Biochemist: Exposed strands offer backbone groups that need hydrogen-bond partners, and beside them greasy side chains alternate with charged lysines. How does a binder satisfy all of these at once? That is the problem on our target, the DUF4367 domain-containing protein from Neptunomonas.

The target sequence is: MKYLVKFTIITSTLFLSTVTSSQPTIKEKSVDVEEILSGNSILITNKFTPALFQFDSNYEFRGYNPNGDIVDIGVWRANGNSLCSTVTYQPLRSPTKIQKPKEFCMVIPSSKTSWSAVDPKNGVIKYLILDGKPSIDEAIKIIKK

The starting minibinder, 72 residues long, is: MEELYVTDEPIRYYDKERDLYVIAQYDDDTDRVNIQILKGDRLVLISIDLRKYEVTITVRGDRVEIRRERRR

Structure prediction before any mutation:
Amino acid sequence: MKYLVKFTIITSTLFLSTVTSSQPTIKEKSVDVEEILSGNSILITNKFTPALFQFDSNYEFRGYNPNGDIVDIGVWRANGNSLCSTVTYQPLRSPTKIQKPKEFCMVIPSSKTSWSAVDPKNGVIKYLILDGKPSIDEAIKIIKK
Amino acid sequence: MEELYVTDEPIRYYDKERDLYVIAQYDDDTDRVNIQILKGDRLVLISIDLRKYEVTITVRGDRVEIRRERRR
């Protein structure tokens, strides 16, 4: 880790009685990520291309491009209100290489089946949880209705 | 005032009263900091190249302030 990034929490209660002005507390929203995702899928769309991720109950996942090709294979787990995933193999981009295990986590903001995120650089990203494991073609039909 | 450093183990900050959830994580492979800010139903994703910028993240009340200064 070459660079320092400081994370500062300023707790100021100007007119209220002070509570513990202490460490951040992880209190999860009432979101059961494993229940939402196990056996189901997330369709991710932006301006350019959709992608579909399917989550197996054995904690494996696969990512598909719009052509229906598998582009990512890996493992997942729920961590509080977050989906944490590790890509282990990328058949198209690196067909002869097992990827270095690195876990990335994404917040699931609520028990709703859809949400949006704003990436100031790349615009709006939309997420839709789908029951089961449709093909990407079937999933795209769902968002067009 | 509390000060932490962002590592590959994510910082997870939740303020229930303000409905503010913040995740910050260092990506050692790309030297980027990835920040997720959820306030109510609004989710913002920010990724900053630490080779180019010095970055400080400050949580103040219901706002997250991200200071970026270009490295020379």
């Amino acid at each position: 880790m070459k660079y320092l990034v400081k994370f500062t929490i300023i707790t100021s209660t100007l007119f209220l009685s002070t509570v513990t002005s202490s460490q951040p507390t992880i209190k999860e929203k009432s979101v059961d990520v494993e229940e939402i995702l196990s056996g189901n899928s997330i369709l991710i769309t932006n301006k350019f291309t959709p992608a579909l991720f399917q989550f197996d109950s054995n904690y494996e996942f696969r990512g598909y491009n719009p052509n229906g090709d598998i582009v990512d294979i890996g493992v997942w787990r729920a961590n509080g209100n977050s989906l944490c995933s590790t890509v282990t193999y990328q058949p198209l981009r690196s067909p002869t290489k097992i990827q270095k295990p690195k876990e990335f986590c994404m917040v699931i903001p609520s028990s709703k089946t859809s949400w949006s995120a704003v990436d100031p650089k790349n615009g709006v990203i939309k997420y839709l949880i789908l029951d089961g494991k449709p093909s990407i073609d079937e999933a795209i039909k769902i968002i067009k209705k | 005032m509390e000060e932490l450093y962002v590592t590959d183990e994510p910082i997870r900050y939740y303020d229930k009263e303000r409905d503010l959830y913040v995740i910050a994580q260092y990506d050692d492979d790309t030297d980027r900091v990835n920040i997720q800010i959820l306030k109510g139903d609004r989710l913002v994703l920010i990724s900053i190249d630490l080779r180019k910028y010095e970055v400080t993240i400050t949580v103040r009340g219901d706002r997250v302030e991200i200071r970026r200064e270009r490295r020379r």

Structural biologist: Every verdict on binding here is a prediction drawn from a modeled interface score, and the structures too are computed rather than measured.

Biochemist: Round one changes the binder's D to W at position 41 and L to F at position 45. What happens?

Structural biologist: Loop residue D41 forms a salt bridge with target K112, while L45, in strand 5, touches target A117 and pairs backbones with V118. The variant is far inferior by the score. It has no reliable placement, so lost charge and added bulk are only possible causes.

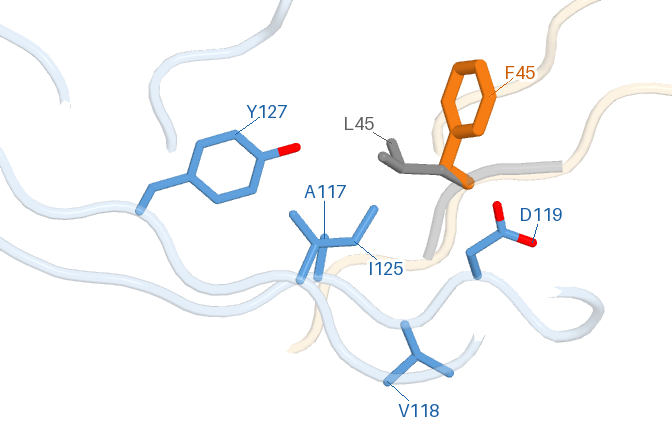
L to F at position 45, overlaid on the earlier pose, with the old side chain gray, the new orange, and target residues including A117, V118 and Y127 blue. In every panel, a dashed line is a polar contact in that particular model; a bond that most other predictions lack is treated as absent in the text.

Biochemist: Back on the starting design, what about L to F at position 4 and D to I at position 31?

Structural biologist: Binder L4, in strand 1, makes a backbone hydrogen bond with target F7, and D31, in strand 4, rests against target Y3. By the score, this is much inferior. The binder's position is uncertain, leaving no contacts to explain why.

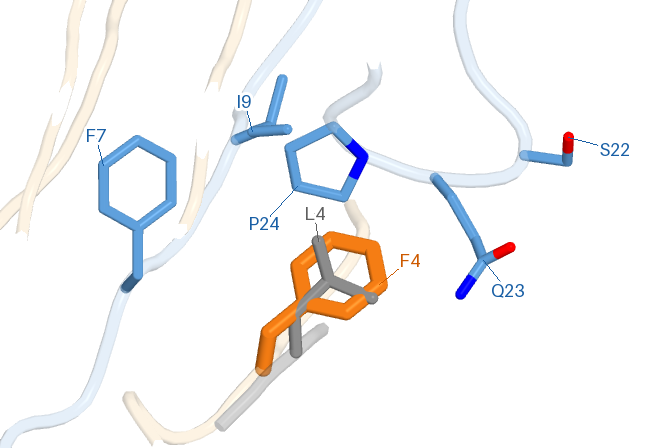
L to F at position 4, near target F7, I9 and P24.

Biochemist: And L to K at position 4 with I to N at position 23?

Structural biologist: Binder L4 pairs with target F7, and I23, in strand 3, covers target V107. The result is inferior by a wide margin, with no dependable pose. Making two hydrophobic side chains polar plausibly raises the cost of burying them.

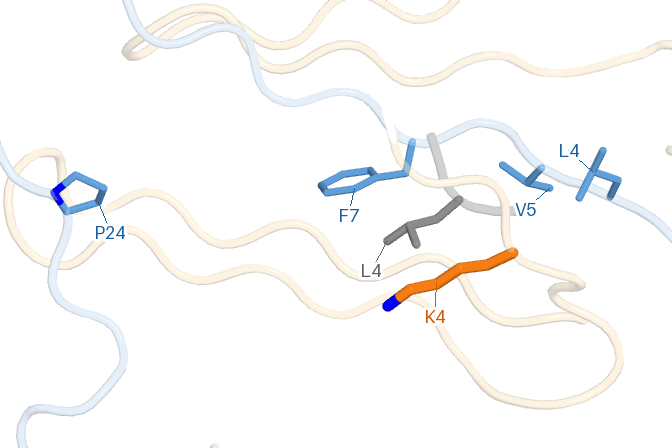
L to K at position 4, near target V5, F7 and P24.

Biochemist: What of I to L at position 11 and D to W at position 28?

Structural biologist: I11, in strand 2, contacts target F7, while loop residue D28 only grazes target M1 and K102. This pair is superior by the score and becomes the best design so far. L11 still meets target F7, W28 just brushes target K102, and binder I57 loses target V5. Those contacts don't explain the gain.

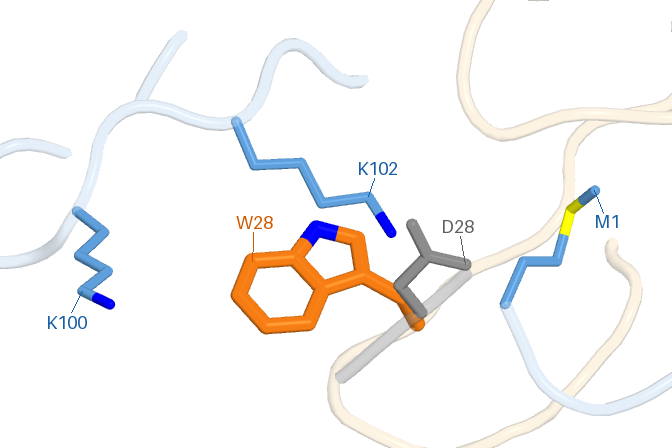
D to W at position 28, near target M1, K100 and K102.

Biochemist: On that design, how do L to F at position 4 and Q to N at position 25 fare?

Structural biologist: Binder L4 bonds to the backbone of target F7, and Q25, in strand 3, to that of target E103. They come out far inferior, without a trustworthy pose. Phenylalanine is the shared suspect with round two, though it is not tested alone.

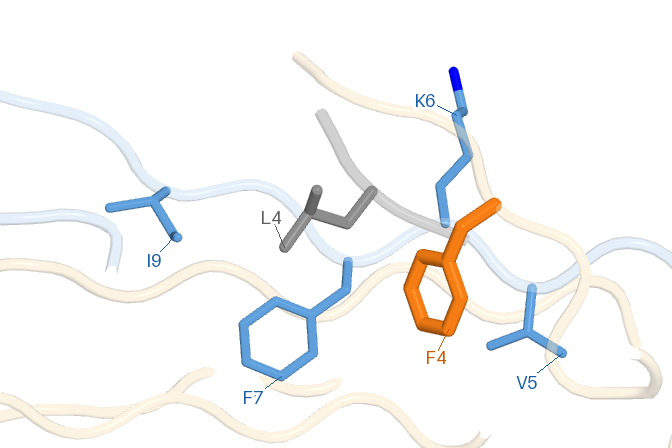
L to F at position 4, overlaid on the earlier pose beside target K6, F7 and I9.

Biochemist: Suppose we take E to R at position 3 and L to V at position 4?

Structural biologist: In strand 1, E3 lies against target K6, next to binder L4's bond with target F7. The score rates this greatly inferior. R3 and V4 only skim the target strand and the backbone bond disappears, although binder I57 regains target V5. Arginine may repel target K6, or valine may be too short to seat the strand.

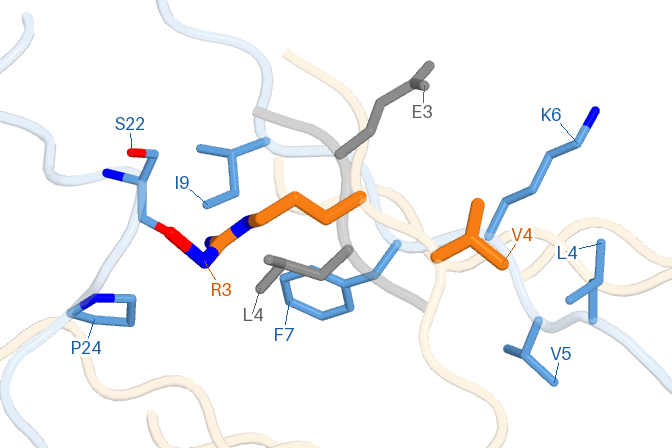
L to V at position 4 and E to R at position 3, with the old binder overlaid on the new pose, near target V5, K6 and F7.

Biochemist: What about L to Y at position 38 and L to R at position 50?

Structural biologist: L38, in strand 4, touches target P109, and loop residue L50 sits against target Y3 and V5. This round is far inferior, and the complex cannot be modeled with confidence. A charge beside those nonpolar groups could be costly, as could the larger ring.

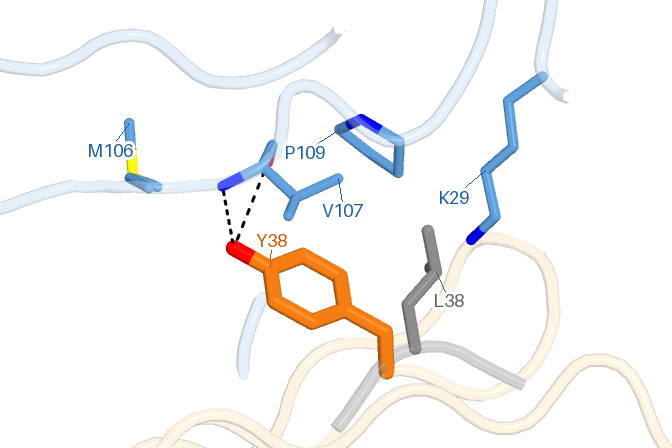
L to Y at position 38, near target V107 and P109.

Biochemist: Now consider R to F at position 12, L to R at position 43 and R to L at position 68.

Structural biologist: R12, in strand 2, hydrogen-bonds to target S82. L43, in strand 5, meets target A117 and pairs with V118, and R68, in strand 7, lies near the like charge of target K121. The trio is much inferior by the score. No clear pose emerges, but placing arginine against the target's alanine may outweigh any relief of repulsion.

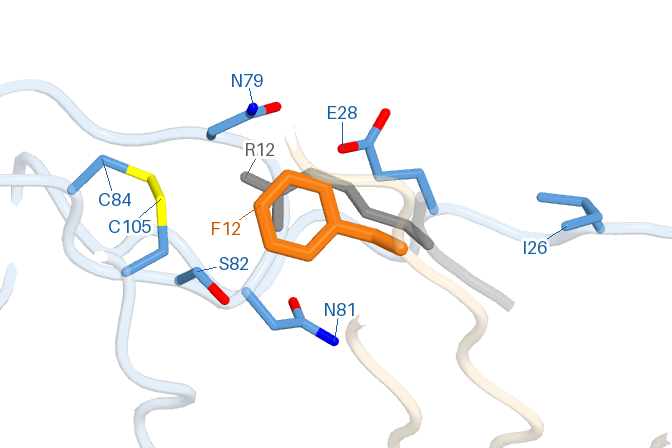
R to F at position 12, near target N81, S82 and C105.

Biochemist: What comes of R to I at position 12, Q to N at position 25 and N to H at position 34?

Structural biologist: R12 bonds to target S82 and Q25 to target E103's backbone, while N34, in strand 4, has no steady partner. The combination is superior by the score, and all three carry forward. I12 now rests on target C105, N25 bonds to that cysteine's backbone, and both N25 and H34 meet target F104. Binder P10 and I23 gain contacts in this patch, while Q36 stops packing against target V107 and I46 leaves target P120. Closer coverage of the patch probably helps, though no single change can take the credit.

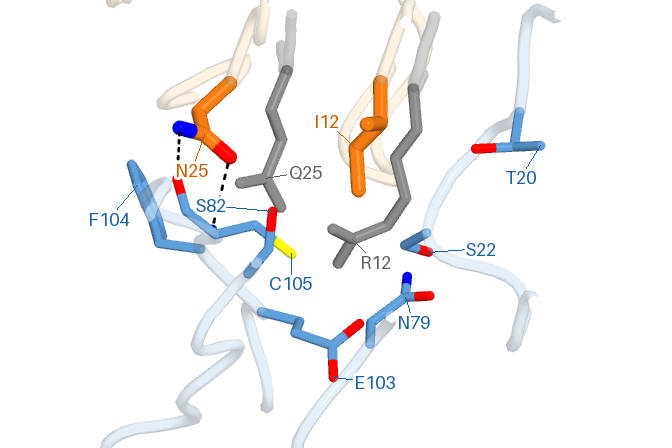
R to I at position 12 and Q to N at position 25, near target S82, E103, F104 and C105.

Biochemist: From there, what about M to E at position 1 and Y to T at position 21?

Structural biologist: The binder's terminal M1 lies on target T8 and I10. Y21, in strand 3, hydrogen-bonds to target N81 and touches both it and V107. The score finds this superior, making it the best design so far. E1 keeps the same partners, and T21 retains the hydrogen bond and the valine contact. Binder D27 and D29 lose salt bridges to target K102, W28 leaves target P101, and R68 nears target K121, so the contacts offer no evident reason for the gain.

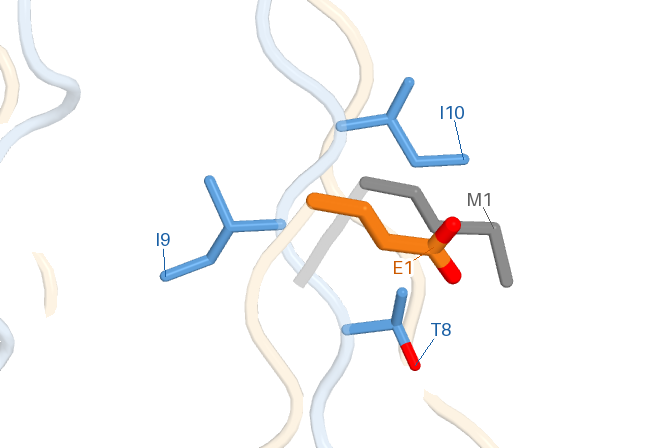
M to E at position 1, near target T8, I9 and I10.

Biochemist: Next come E to L at position 2, D to N at position 15 and Q to R at position 36.

Structural biologist: E2, in strand 1, pairs with target I9, and D15, in strand 2, has no lasting contact. Q36, in strand 4, touches target M106 and bonds to the backbone of C105 and V107. The variant is far inferior and cannot be placed reliably. Arginine may fail to replace an amide that both donates and accepts hydrogen bonds.

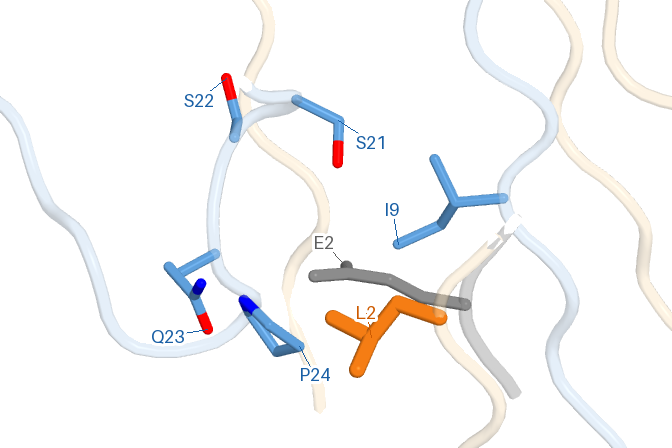
E to L at position 2, overlaid on the earlier pose near target I9, Q23 and P24.

Biochemist: How about I to L at position 12, D to E at position 29 and I to V at position 57?

Structural biologist: I12 touches target C105, loop residue D29 has no steady partner, and I57, in strand 6, meets target F7 while pairing with K6 and T8. Conservative as they are, these changes prove greatly inferior. L12 and V57 keep those contacts, E29 gains a salt bridge to target R93, and some new packing appears elsewhere. However, binder Y13 loses target F7 and K16 loses target E28, which may contribute without clearly explaining so large a drop.

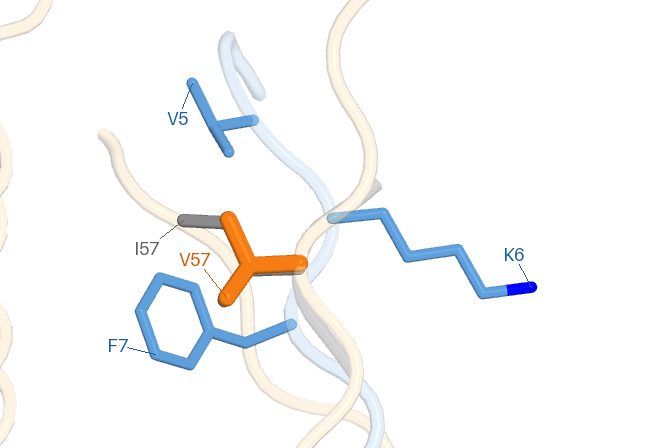
I to V at position 57, near target V5, K6 and F7.

Biochemist: And L to F at position 4 with D to E at position 8?

Structural biologist: Binder L4 pairs with target F7, and loop residue D8 hardly reaches target M1 and E103. By the score it is far inferior, with no credible pose. Phenylalanine now fares badly with three different companions, suggesting that its ring fits poorly here.

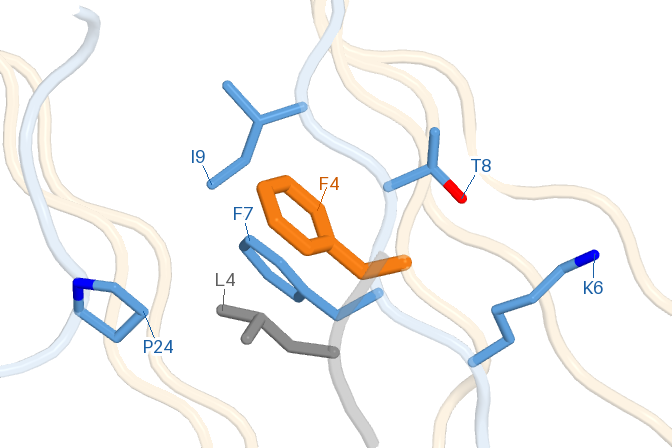
L to F at position 4, overlaid on the earlier pose near target F7, I9 and P24.

Biochemist: What about K to N at position 16 and V to L at position 55?

Structural biologist: Loop residue K16 forms a salt bridge with target E28. V55, in strand 6, touches target V5 and pairs with K6. This design is inferior by a large margin. N16 loses the bridge and merely brushes target P24 and T25. L55 keeps its contacts, but binder Y26 and V33 stop packing against target Y3 and V5, respectively. Either the lost charge or crowding by leucine could be responsible.

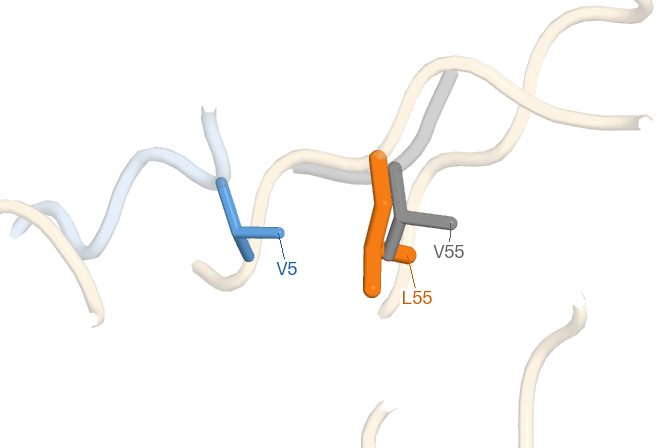
V to L at position 55, beside target V5.

Biochemist: Take K to Y at position 16, L to Q at position 45 and T to L at position 58.

Structural biologist: K16 bridges to target E28, L45 meets target A117 and V118, and T58, in strand 6, leans on target I10. The score puts this down as much inferior. With the pose unresolved, I can only suspect the missing charge or the polar glutamine at a hydrophobic contact.

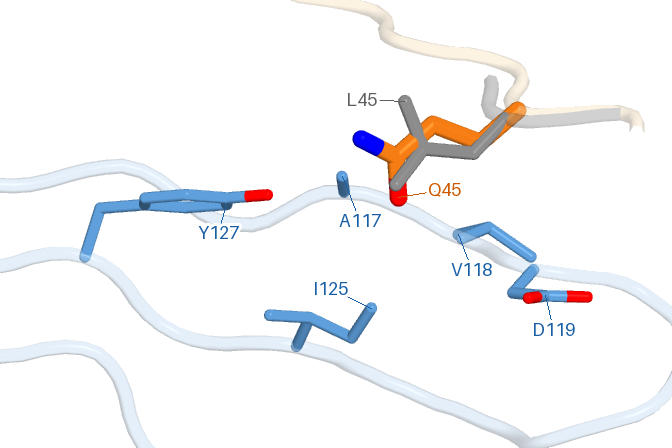
L to Q at position 45, overlaid on the earlier pose near target A117, V118 and Y127.

Biochemist: How do I to V at position 12 and D to Q at position 41 compare?

Structural biologist: I12 sits on target C105, and D41 by now scarcely reaches target K112. The pair is far inferior. V12 still touches the cysteine, and Q41 even hydrogen-bonds to the lysine, so the contacts don't account for it. Smaller size at position 12 or lost negative charge might matter.

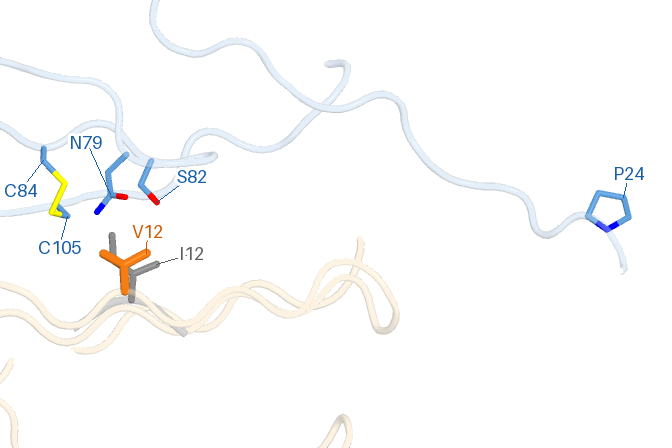
I to V at position 12, near target S82, C84 and C105.

Biochemist: What about L to I at position 4 and Y to M at position 13?

Structural biologist: Binder L4 pairs with target F7, and Y13, in strand 2, covers target F7 and I9. The result is about level by the score, so neither change is kept. I4 preserves the backbone bond, and M13 touches target F7 but not I9. Isoleucine may be tolerated because it matches leucine in size and greasiness.

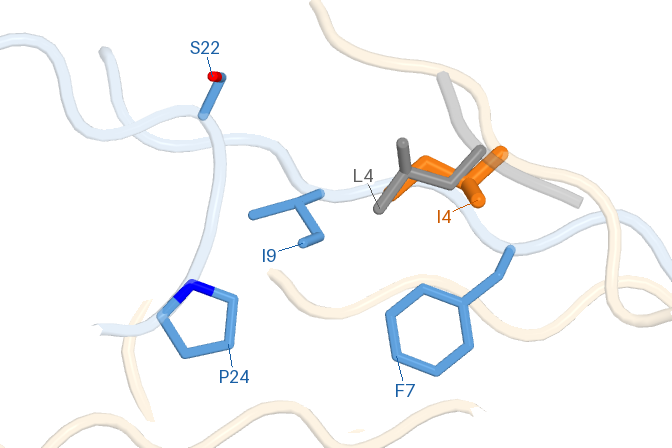
L to I at position 4, near target F7, I9 and P24.

Biochemist: And E to A at position 1, T to V at position 21 and R to G at position 71?

Structural biologist: E1 contacts target T8 and I10, T21 bonds to target N81 and touches V107, and loop residue R71 lies against target Y3. This set is greatly inferior, with no dependable pose. Valine lacks threonine's hydroxyl and the other changes remove packing surface, any of which could hurt.

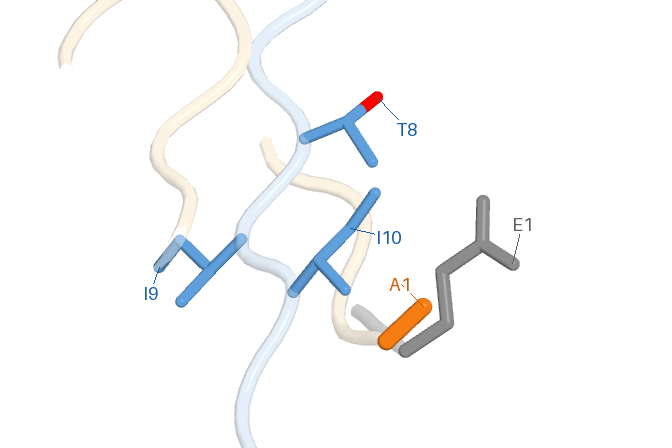
E to A at position 1, near target T8, I9 and I10.

Biochemist: What follows from Y to N at position 14, H to L at position 34 and L to W at position 45?

Structural biologist: Y14, in strand 2, grazes target E28 and N81, H34 meets target F104, and L45 touches target A117 and pairs with V118. The variant is inferior by the score. N14 brushes target N81, and L34 keeps target F104. W45 spreads over target M106, A117 and Y127 but loses the backbone bond, and binder K16 loses its salt bridge. The extra packing may not repay those polar losses.

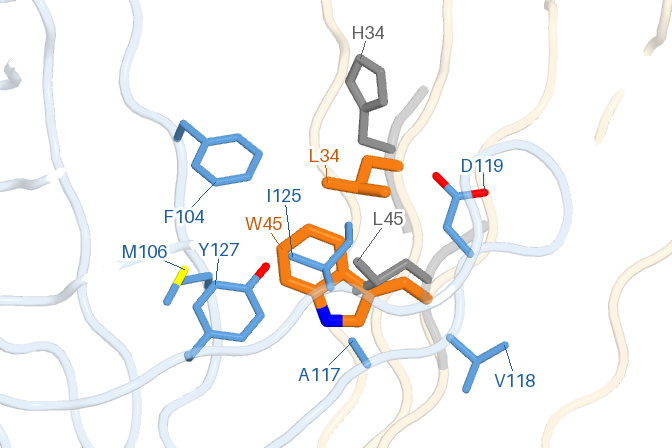
L to W at position 45 and H to L at position 34, near target F104, M106, A117 and Y127.

Biochemist: Which design is best overall?

Structural biologist: The one from round ten, carrying E1, L11, I12, T21, N25, W28 and H34. It is far superior to the start by the score, and its interface is predicted with confidence.

Its sequence is: EEELYVTDEPLIYYDKERDLTVIANYDWDTDRVHIQILKGDRLVLISIDLRKYEVTITVRGDRVEIRRERRR

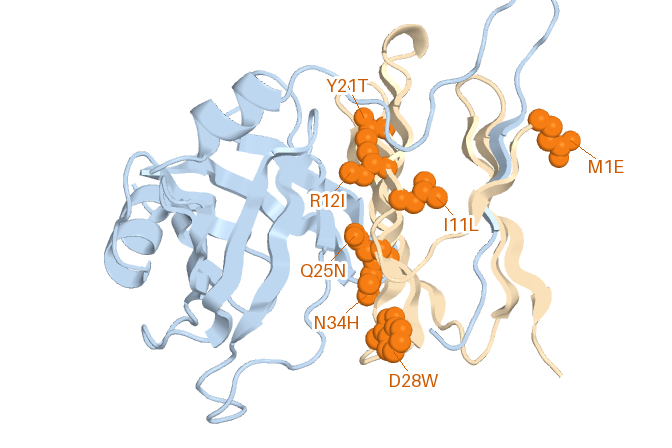
The whole final complex, with the target pale blue, the binder pale orange and side chains that differ from the start as orange spheres.

Biochemist: So what does this target want from a binder?

Structural biologist: The predictions favor backbone pairing along the target's V5 to I10 stretch, through binder positions 2, 4, 6, 55, 57 and 59, with hydrophobic side chains at 11, 13 and 22 around target F7. Position 4 appears to need leucine or isoleucine.

Along target F104 to V107, they favor isoleucines at binder positions 12 and 23, histidine at 34, and amides at 25 and 36 that reach the target backbone. They also favor leucines at 43 and 45 beside target A117, a hydroxyl at 21 for target N81, and lysine at 16 for target E28.

Because the changes come in groups, each preference is an inference. With that caution, the predictions argue against aromatic, charged or smaller residues at position 4, polar replacements at hydrophobic contacts, and bulk gained at the expense of backbone hydrogen bonds.